The starting design was an antibody Fv, with heavy and light variable domains of this sequence: VH: EVQLVQSGAEVKKPGSSVKVSCKASGYGANKLIRHWVRQAPGQGLEWIGEIVLNYGTTKYNQKFKDRATLTVDKSTSTAYMELSSLRSEDTAVYYCARQHLLLFIWVFGVWGQGTLVTVSS VL: DIQMTQSPSSVSASVGDRVTITCKASQSIGTNLAWYQQKPGKSPKLLIYKNGNRASGVPSRFSDSGSGTDFTLTISSLQPEDFATYFCQQFYSDPLTFGGGTKVEIK

Its target was a Clostridium branched-chain amino acid ABC transporter substrate-binding protein, or possibly one domain of it: MAVSDKDKIDSIGTDSGFGNIILTIDDDLSWRNEYDHLNILQDKINSYLEFIDNGELYKNYPDAEGKRIEILINFKNGITPKCQAYLNRVRNKLIILGINVVYNIED

Folding the sequences together gives this model.
């Protein structure tokens, strides 16, 4: 399950405030192999983007039409400086398309 | 699903300009990156440039930067490609294409039907 | 600019044959390569990209491989509808560049 299962959306919800669509990734991997972890995360994000791009989001969530989309990554094992730099580049790429990327670190 | 419909064929004289339109329909049609690619008769494909529909931000193949102008009308989800100072070598089918929404992968999953531009005296 | 060289320029084959098309980049592009099919009078159609990422509706008889400079597209059992021209495209660096095409003719 979670981040290593690239064929699955871990969860989908709405932000009660502005009604944004929140697509959540659960990242439970350790950072022992940082390179492999970042590749797995990128594949997972791309599967989420395909879910949006091919219209599957809107088939399953018709109310998502016209709403902003946010991808939220929940890290169970913290984040590395390389991952932070990577996610900044991802965020910069996607924000201009109306998709925000944010993360939380679990305590 | 996104669909791209282009304007009709044009016949132009050398030295003139052509403006080709590409109208998108479907989910998210007005928030995507539109690319322009051309194909001379019997030849391969050549990338001209891209435009981000929301912001009008452009990137050009250096070969075309002085002659190509990409613009967008957000309200109609229509992208435009204008090529000036036309030469006979510019005779080609001009395609618009939609970039697949993937990180760091630039592939074109949806294409317009193509617009033949013929440049002859 | 990265030049993409395809071979052969054309191939004649029978239904059921295995067909292999090659694409060579003028410099290393990693795995950043895509394949397109184009039938006469039609726009290109995305087939497969970045080793094994098959576009929606593309039959499993199409497969790709390669990294660095040498890439292949394989049709494991040629069908009558596979008569077309095939192009490779690199997406490693700007400008995006395409191969010259390989025409597949059915005997």
């Amino acid at each position: 399950m979670a981040v290593s299962d690239k064929d699955k959306i871990d969860s989908i919800g709405t932000d009660s405030g502005f009604g944004n669509i929140i697509l959540t990734i659960d990242d439970d991997l350790s950072w022992r192999n940082e390179y492999d972890h970042l590749n797995i995360l990128q594949d997972k994000i791309n599967s989420y983007l395909e879910f949006i791009d091919n219209g599957e989001l809107y088939k399953n969530y018709p109310d998502a039409e016209g709403k902003r989309i946010e991808i939220l990554i929940n890290f169970k094992n913290g984040i590395t400086p390389k991952c932070q730099a990577y996610l900044n580049r991802v965020r910069n790429k996607l924000i201009i398309l109306g998709i925000n990327v944010v993360y939380n670190i679990e305590d | 699903e996104v669909q791209l419909v282009q304007s009709g064929a044009e016949v132009k004289k050398p030295g003139s300009s052509v403006k080709v339109s590409c109208k998108a329909s479907g989910y998210g049609a007005n928030k995507l990156i539109r690319h322009w690619v051309r194909q001379a008769p019997g030849q391969g494909l050549e990338w001209i440039g891209e435009i981000v529909l929301n912001y009008g931000t452009t990137k050009y193949n250096q070969k075309f930067k002085d002659r190509a102008t990409l613009t967008v009308d957000k309200s109609t989800s229509t992208a435009y490609m204008e090529l000036s100072s036309l030469r006979s070598e510019d005779t080609a089918v001009y395609y618009c294409a939609r970039q697949h929404l993937l990180l760091f992968i630039w592939v074109f999953g949806v294409w317009g039907q193509g617009t033949l531009v013929t440049v002859s005296s | 600019d990265i030049q993409m060289t395809q071979s052969p320029s054309s191939v004649s084959a029978s239904v059921g044959d295995r067909v292999t098309i090659t694409c060579k980049a003028s410099q290393s592009i990693g795995t950043n390569l895509a394949w397109y099919q184009q039938k006469p009078g039609k726009s290109p159609k995305l087939l497969i990209y970045k080793n094994g990422n098959r576009a929606s509706g593309v039959p499993s008889r199409f497969s790709d491989s390669g990294s660095g400079t040498d890439f292949t597209l394989t049709i494991s059992s040629l069908q009558p509808e596979d008569f077309a021209t095939y192009f490779c495209q690199q997406f490693y660096s700007d400008p995006l560049t395409f191969g010259g095409g390989t025409k597949v003719e059915i005997k």

Every structure, and every verdict on whether binding rose, fell or held, was computed rather than measured. Binder residues carry H: or L: for the heavy or light chain, and target residues have no prefix. Numbering is sequential along each chain, not by an antibody scheme.

The Fv sat against a mostly helical surface, chiefly through CDR-H3. In that loop, H:Arg98 and H:His100 faced the target's Asp53, followed by a hydrophobic run from H:Leu101 to H:Phe104. Around it, H:Tyr27 rested on Tyr58, H:Ile33 on Leu97 and H:Tyr55 on Ile96, while L:Tyr49 reached Glu50. Each variant was compared with the parent, meaning the best design so far, initially this one.

The first variant was H:Leu101Phe. The leucine lay against Leu49 and Asp53, and its backbone hydrogen-bonded to Asp53. The mutation was predicted to be harmful. No reliable pose emerged, so the cause is uncertain, but the loop, with the neighbours it had in this parent, may have struggled to seat a rigid ring.

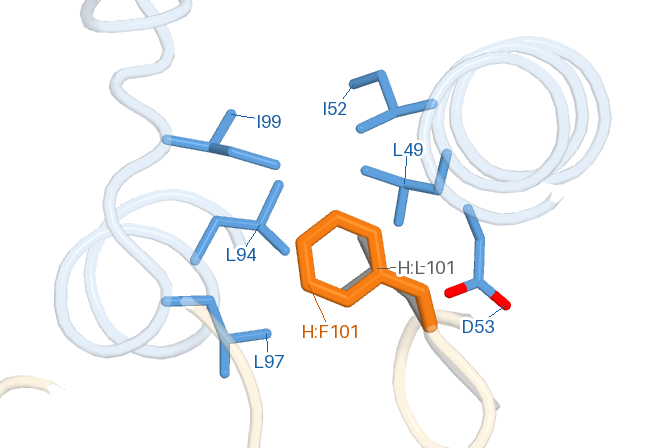
H:Leu101Phe is shown with the old side chain gray, the new one orange, and target residues Leu49, Ile52, Asp53, Leu94, Leu97 and Ile99 blue. In every panel, a dashed line is a polar contact in that particular model; some don't hold up in repeat predictions, and the text doesn't count them.

L:Tyr49Lys replaced a framework tyrosine that hydrogen-bonded to Glu50. It was predicted to be harmless but no improvement, and the parent stayed. The lysine formed a salt bridge with the same glutamate. Charged groups must shed water to pair, which may be why the new link was worth about as much as the old.

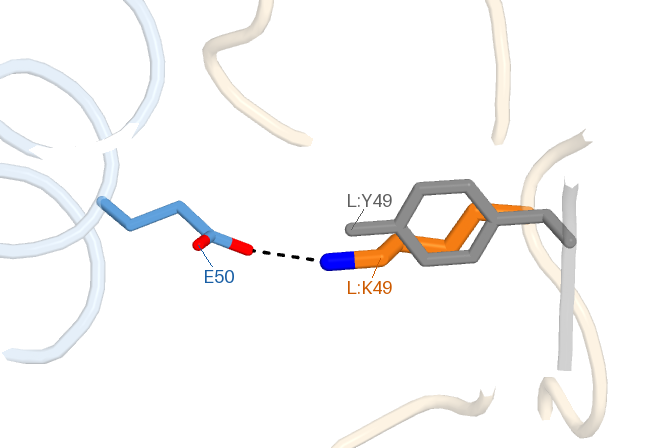
L:Tyr49Lys is shown beside target Glu50.

In CDR-H2, H:Asn54Leu changed a residue that only grazed Ile96. The variant came out level in the prediction and was not kept. The leucine brushed Ile96, Leu97 and Gly98, while the H:Gly28 backbone gained a hydrogen bond to Glu65 and H:Leu101 reached Ile52. The new side chain probably buried too little surface in this setting to matter.

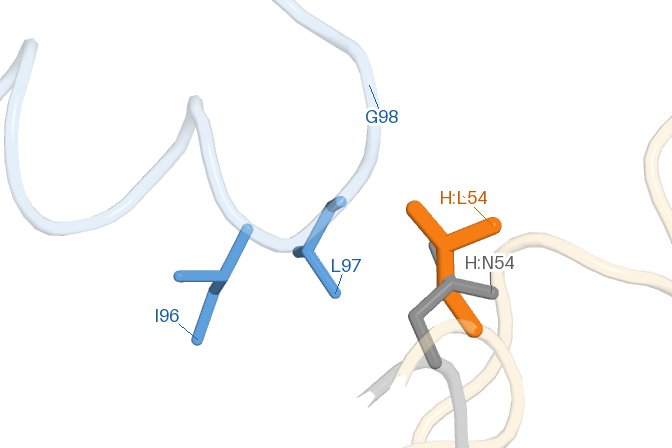
H:Asn54Leu is shown with target Ile96, Leu97 and Gly98.

H:Leu101Met and H:Leu102Tyr came together, altering one leucine that touched Leu49 and Asp53 and another that touched Asn46 and Glu50. The modelled interaction got weaker, and the binder could not be placed with confidence. The flexible methionine, the bulkier tyrosine or both could have been responsible.

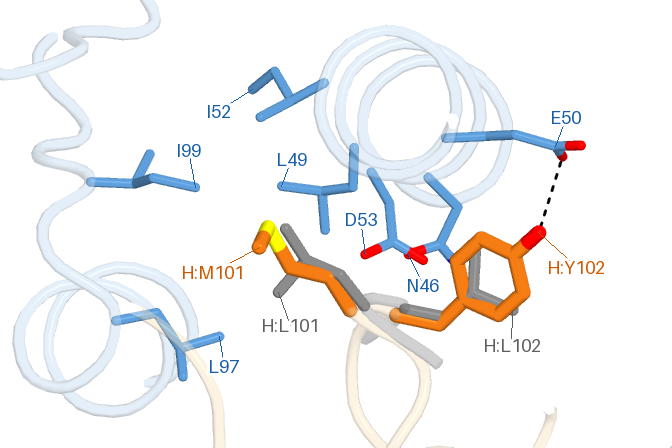
H:Leu101Met and H:Leu102Tyr appear among target residues including Asn46, Leu49, Glu50 and Asp53.

H:Phe104Gly removed a ring that leaned on Gln42 and Lys93. This variant came out far behind in the prediction, with no dependable pose. Long polar side chains offer methylene groups for a ring to cover. Glycine presumably gave up that contact, and may also have loosened the loop.

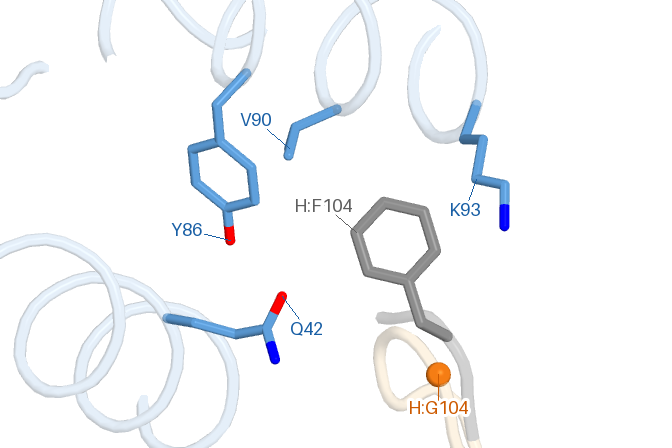
H:Phe104Gly is shown with target Gln42, Tyr86, Val90 and Lys93.

Another pair combined H:Leu101Val, at the contact with Leu49 and Asp53, and H:Leu103Tyr. H:Leu103 nestled among Ile45, Leu49, Val90 and Leu94, with its backbone hydrogen-bonded to Asn46. The pair was predicted to be severely damaging, and its geometry was unresolved. Tyrosine may have crowded that aliphatic pocket while the shorter valine lost reach, but their effects could not be separated.

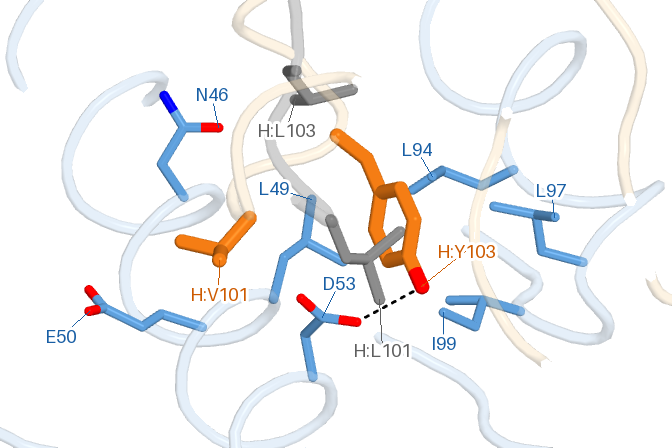
H:Leu101Val and H:Leu103Tyr appear with target residues including Asn46, Leu49, Asp53 and Leu94.

H:Leu101Trp put the largest aromatic side chain in place of the leucine beside Leu49 and Asp53. It was far inferior by the score. There was no trustworthy structure to inspect, though the double ring plausibly needed more room than the site allowed.

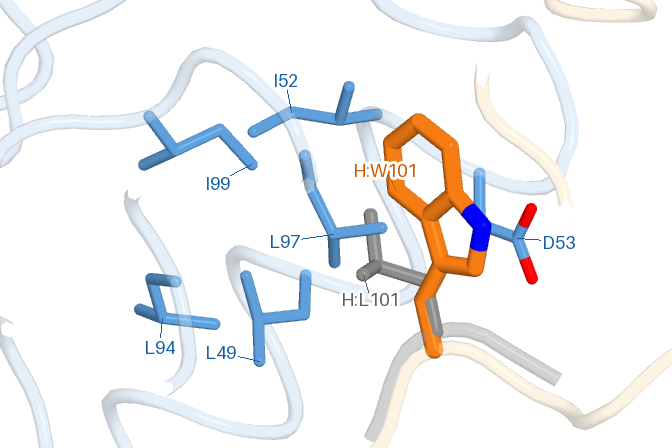
H:Leu101Trp is shown with target Leu49, Ile52, Asp53, Leu94, Leu97 and Ile99.

H:Tyr55Leu and H:Leu101Tyr together changed the tyrosine on Ile96 and the leucine on Leu49 and Asp53. The prediction put this variant behind the parent and left its placement uncertain. Less coverage of Ile96 could have contributed, as could a hydroxyl-bearing ring facing hydrophobic target residues.

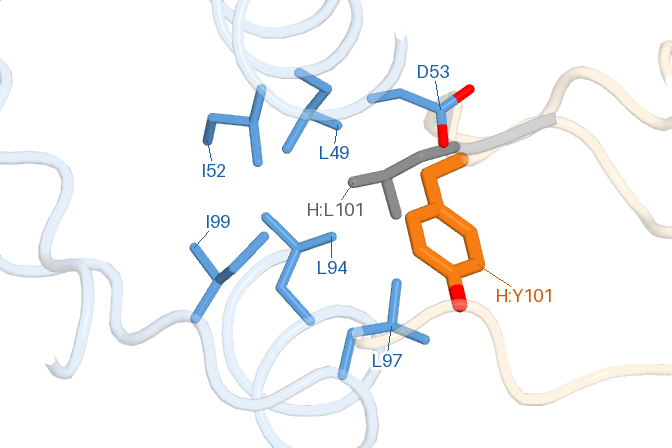
H:Leu101Tyr is shown with target Leu49, Ile52, Asp53, Leu94, Leu97 and Ile99.

In CDR-H1, H:Lys31Leu replaced a lysine that just skimmed Leu97. The mutation was predicted to be tolerated, without benefit, and was left behind. The leucine found no lasting contact with the target, although H:Phe104 picked up Arg89. Extra hydrophobicity apparently offered little without a surface to cover.

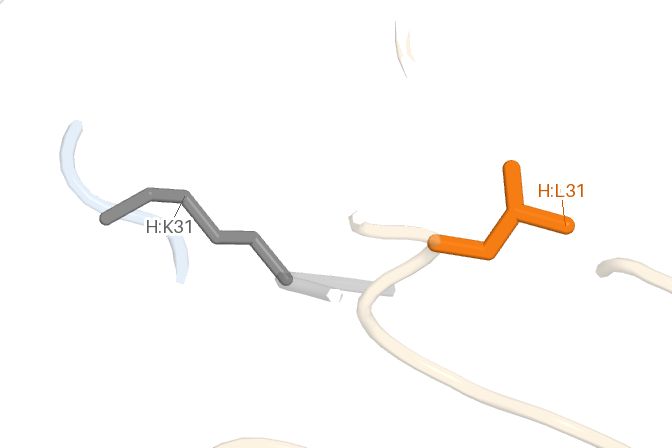
H:Lys31Leu is shown with the old binder laid onto the new pose and no target residue near enough to draw.

H:Leu103Lys exchanged the leucine among Ile45, Leu49, Val90 and Leu94 for a charged residue. The modelled interaction became much weaker, and no convincing pose was found. Those pocket walls offered no partner for a charge, so burying the lysine would probably have been costly.

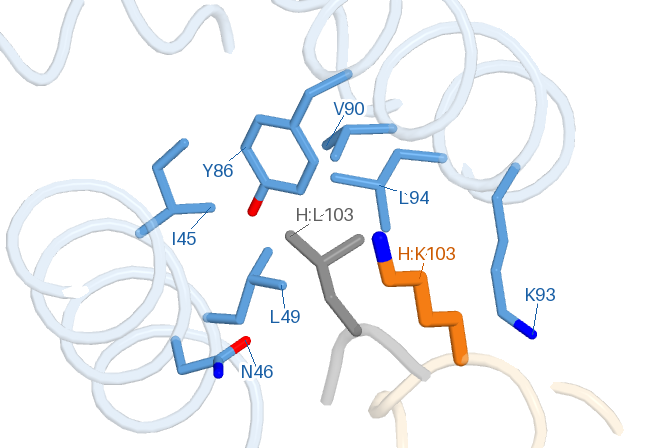
H:Leu103Lys appears among target residues including Ile45, Leu49, Val90 and Leu94.

H:Arg98Tyr changed the arginine that formed a salt bridge with Asp53. By the score, the variant was inferior. Its contacts could not be established, but a neutral tyrosine cannot supply an ion pair, making that loss the likely cause.

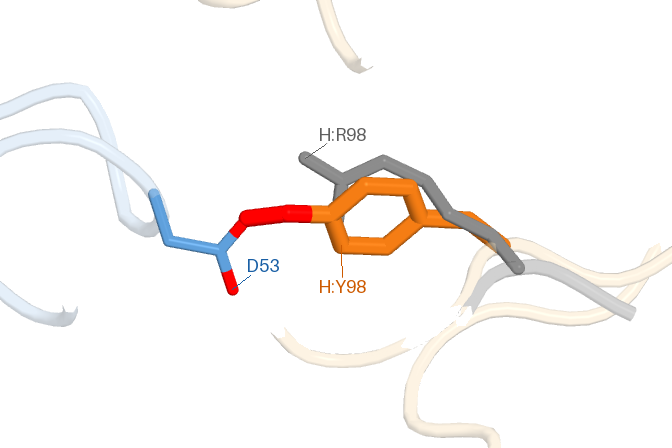
H:Arg98Tyr is shown beside target Asp53.

H:Leu103Phe substituted an aromatic hydrophobe for the leucine held by Ile45, Leu49, Val90 and Leu94. It was predicted to be very harmful, and the pose was again unreliable. Taken with the lysine and tyrosine variants, this suggested that the pocket selected for leucine's size and branched shape as well as its lack of polarity.

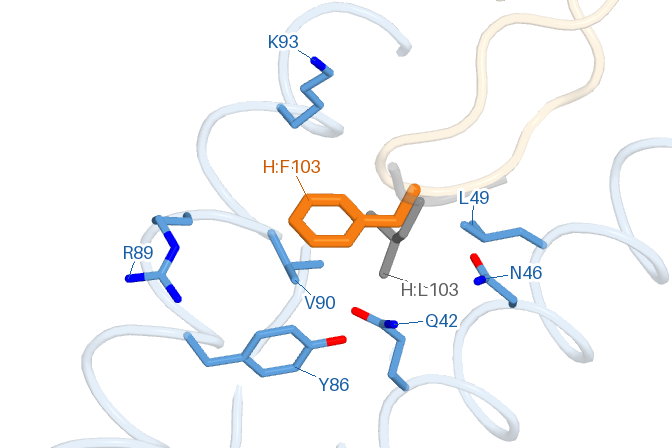
H:Leu103Phe appears with target residues including Asn46, Leu49, Tyr86 and Val90.

H:His100Arg replaced the histidine that hydrogen-bonded to Asp53. This variant came out ahead in the prediction and became the parent. The arginine made a salt bridge with Glu50 instead. Meanwhile H:Arg98 gained a hydrogen bond to the Asp53 backbone, H:Leu101 met Ile52, and H:Phe104 met Arg89. Each of the two acids now had its own arginine, which may have helped the whole loop settle against the helix.

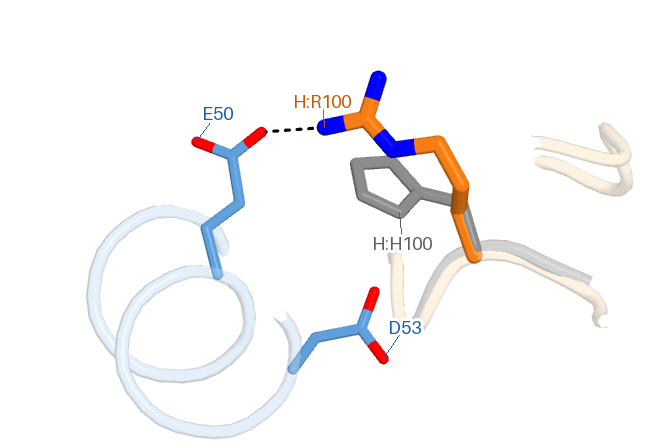
H:His100Arg is shown with target Glu50 and Asp53.

On that parent, H:Leu32Gly was combined with H:Asn54Leu. H:Leu32 had no persistent target contact, and H:Asn54 lightly touched Leu97. The pair was predicted to be advantageous, and both mutations were carried forward. H:Leu54 now pressed against Leu97, which H:Gly32 only grazed. Since H:Asn54Leu alone had made no difference in the starting design, the glycine or the inherited H:Arg100 may have helped position it. The glycine was never tested alone, so neither mutation could be given the credit.

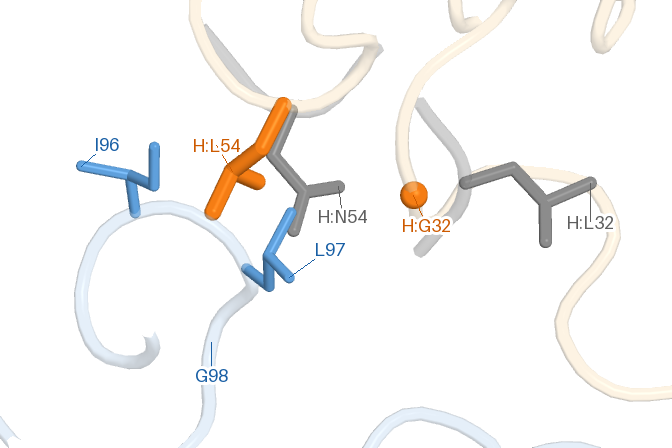
H:Leu32Gly and H:Asn54Leu are shown with target Ile96, Leu97 and Gly98.

H:Leu101Phe was then tried in the new parent, where the leucine touched Leu49, Ile52, Asp53 and Ile99. The modelled interaction got stronger, and the mutation was retained. Phenylalanine kept those contacts and the backbone hydrogen bond to Asp53, and extended to Leu97. The same mutation had been predicted to harm the starting design, so the intervening changes probably let the ring sit differently. A verdict on a side chain can depend on the parent that receives it.

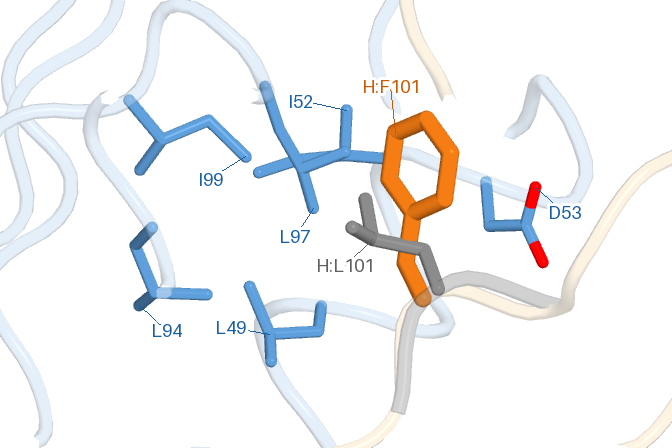
H:Leu101Phe is shown in this parent with target Leu49, Ile52, Asp53, Leu94, Leu97 and Ile99.

H:Arg34Ile altered a CDR-H1 residue with no stable contact to the target. It was predicted to be helpful and was kept. The isoleucine made no stable contact either, but H:Lys31 settled onto Leu97 and H:Leu54 regained its contact there. An indirect effect on loop shape is possible, though the contacts at the mutated position did not explain the gain.

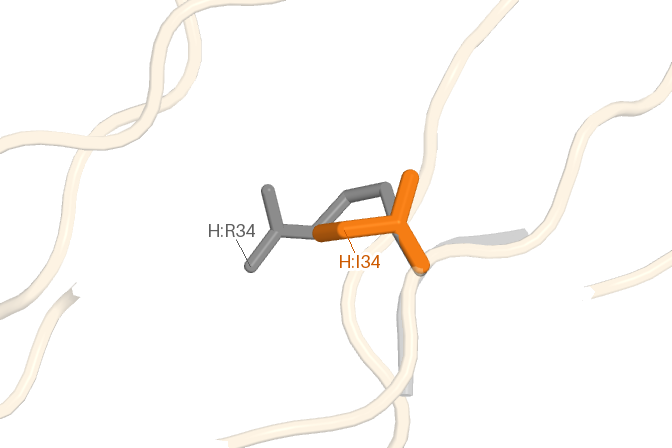
H:Arg34Ile is shown with no target residue close enough to draw.

The best design overall carried H:Leu32Gly, H:Arg34Ile, H:Asn54Leu, H:His100Arg and H:Leu101Phe. It was far superior to the start by the score, and its interface was predicted with confidence. Its sequence was: VH: EVQLVQSGAEVKKPGSSVKVSCKASGYGANKGIIHWVRQAPGQGLEWIGEIVLLYGTTKYNQKFKDRATLTVDKSTSTAYMELSSLRSEDTAVYYCARQRFLLFIWVFGVWGQGTLVTVSS VL: DIQMTQSPSSVSASVGDRVTITCKASQSIGTNLAWYQQKPGKSPKLLIYKNGNRASGVPSRFSDSGSGTDFTLTISSLQPEDFATYFCQQFYSDPLTFGGGTKVEIK

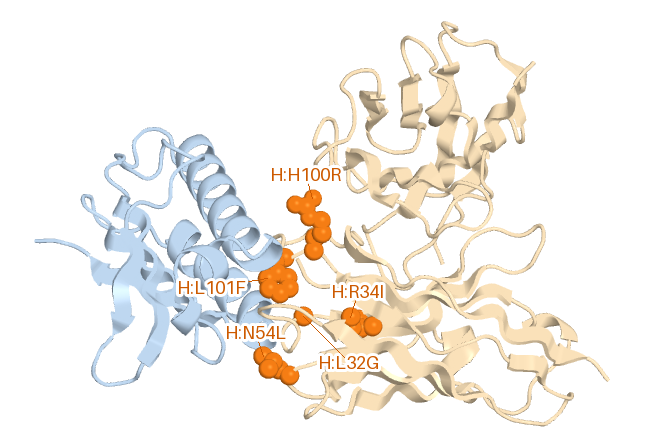
The whole final complex is shown with the target pale blue, the binder pale orange, and side chains that differ from the start as orange spheres.

For this target, the predictions favored a CDR-H3 that combined positive charge with well-fitted hydrophobic side chains. Arginines at H:98 and H:100 paired with Asp53 and Glu50. Leucine at H:103 filled the pocket of Ile45, Leu49, Val90 and Leu94, and the ring of H:Phe104 covered Arg89 and Lys93. Backbone hydrogen bonds from H:101 to Asp53 and from H:103 to Asn46 persisted in the best design. Phenylalanine was preferred at H:101, but only in the parent that already held H:Arg100, H:Gly32 and H:Leu54. In the starting design, leucine did better.

Around that core, the predictions favored nonpolar contact with Ile96 and Leu97, supplied by H:Ile33, H:Val52, H:Leu54, H:Tyr55 and probably the carbon chain of H:Lys31. They also preferred isoleucine to arginine at H:34, and accepted either tyrosine or lysine at L:49 as a partner for Glu50. They argued against a charge or an aromatic ring at H:103, tryptophan at H:101, stripping the side chain from H:104, and giving up the salt bridge at H:98.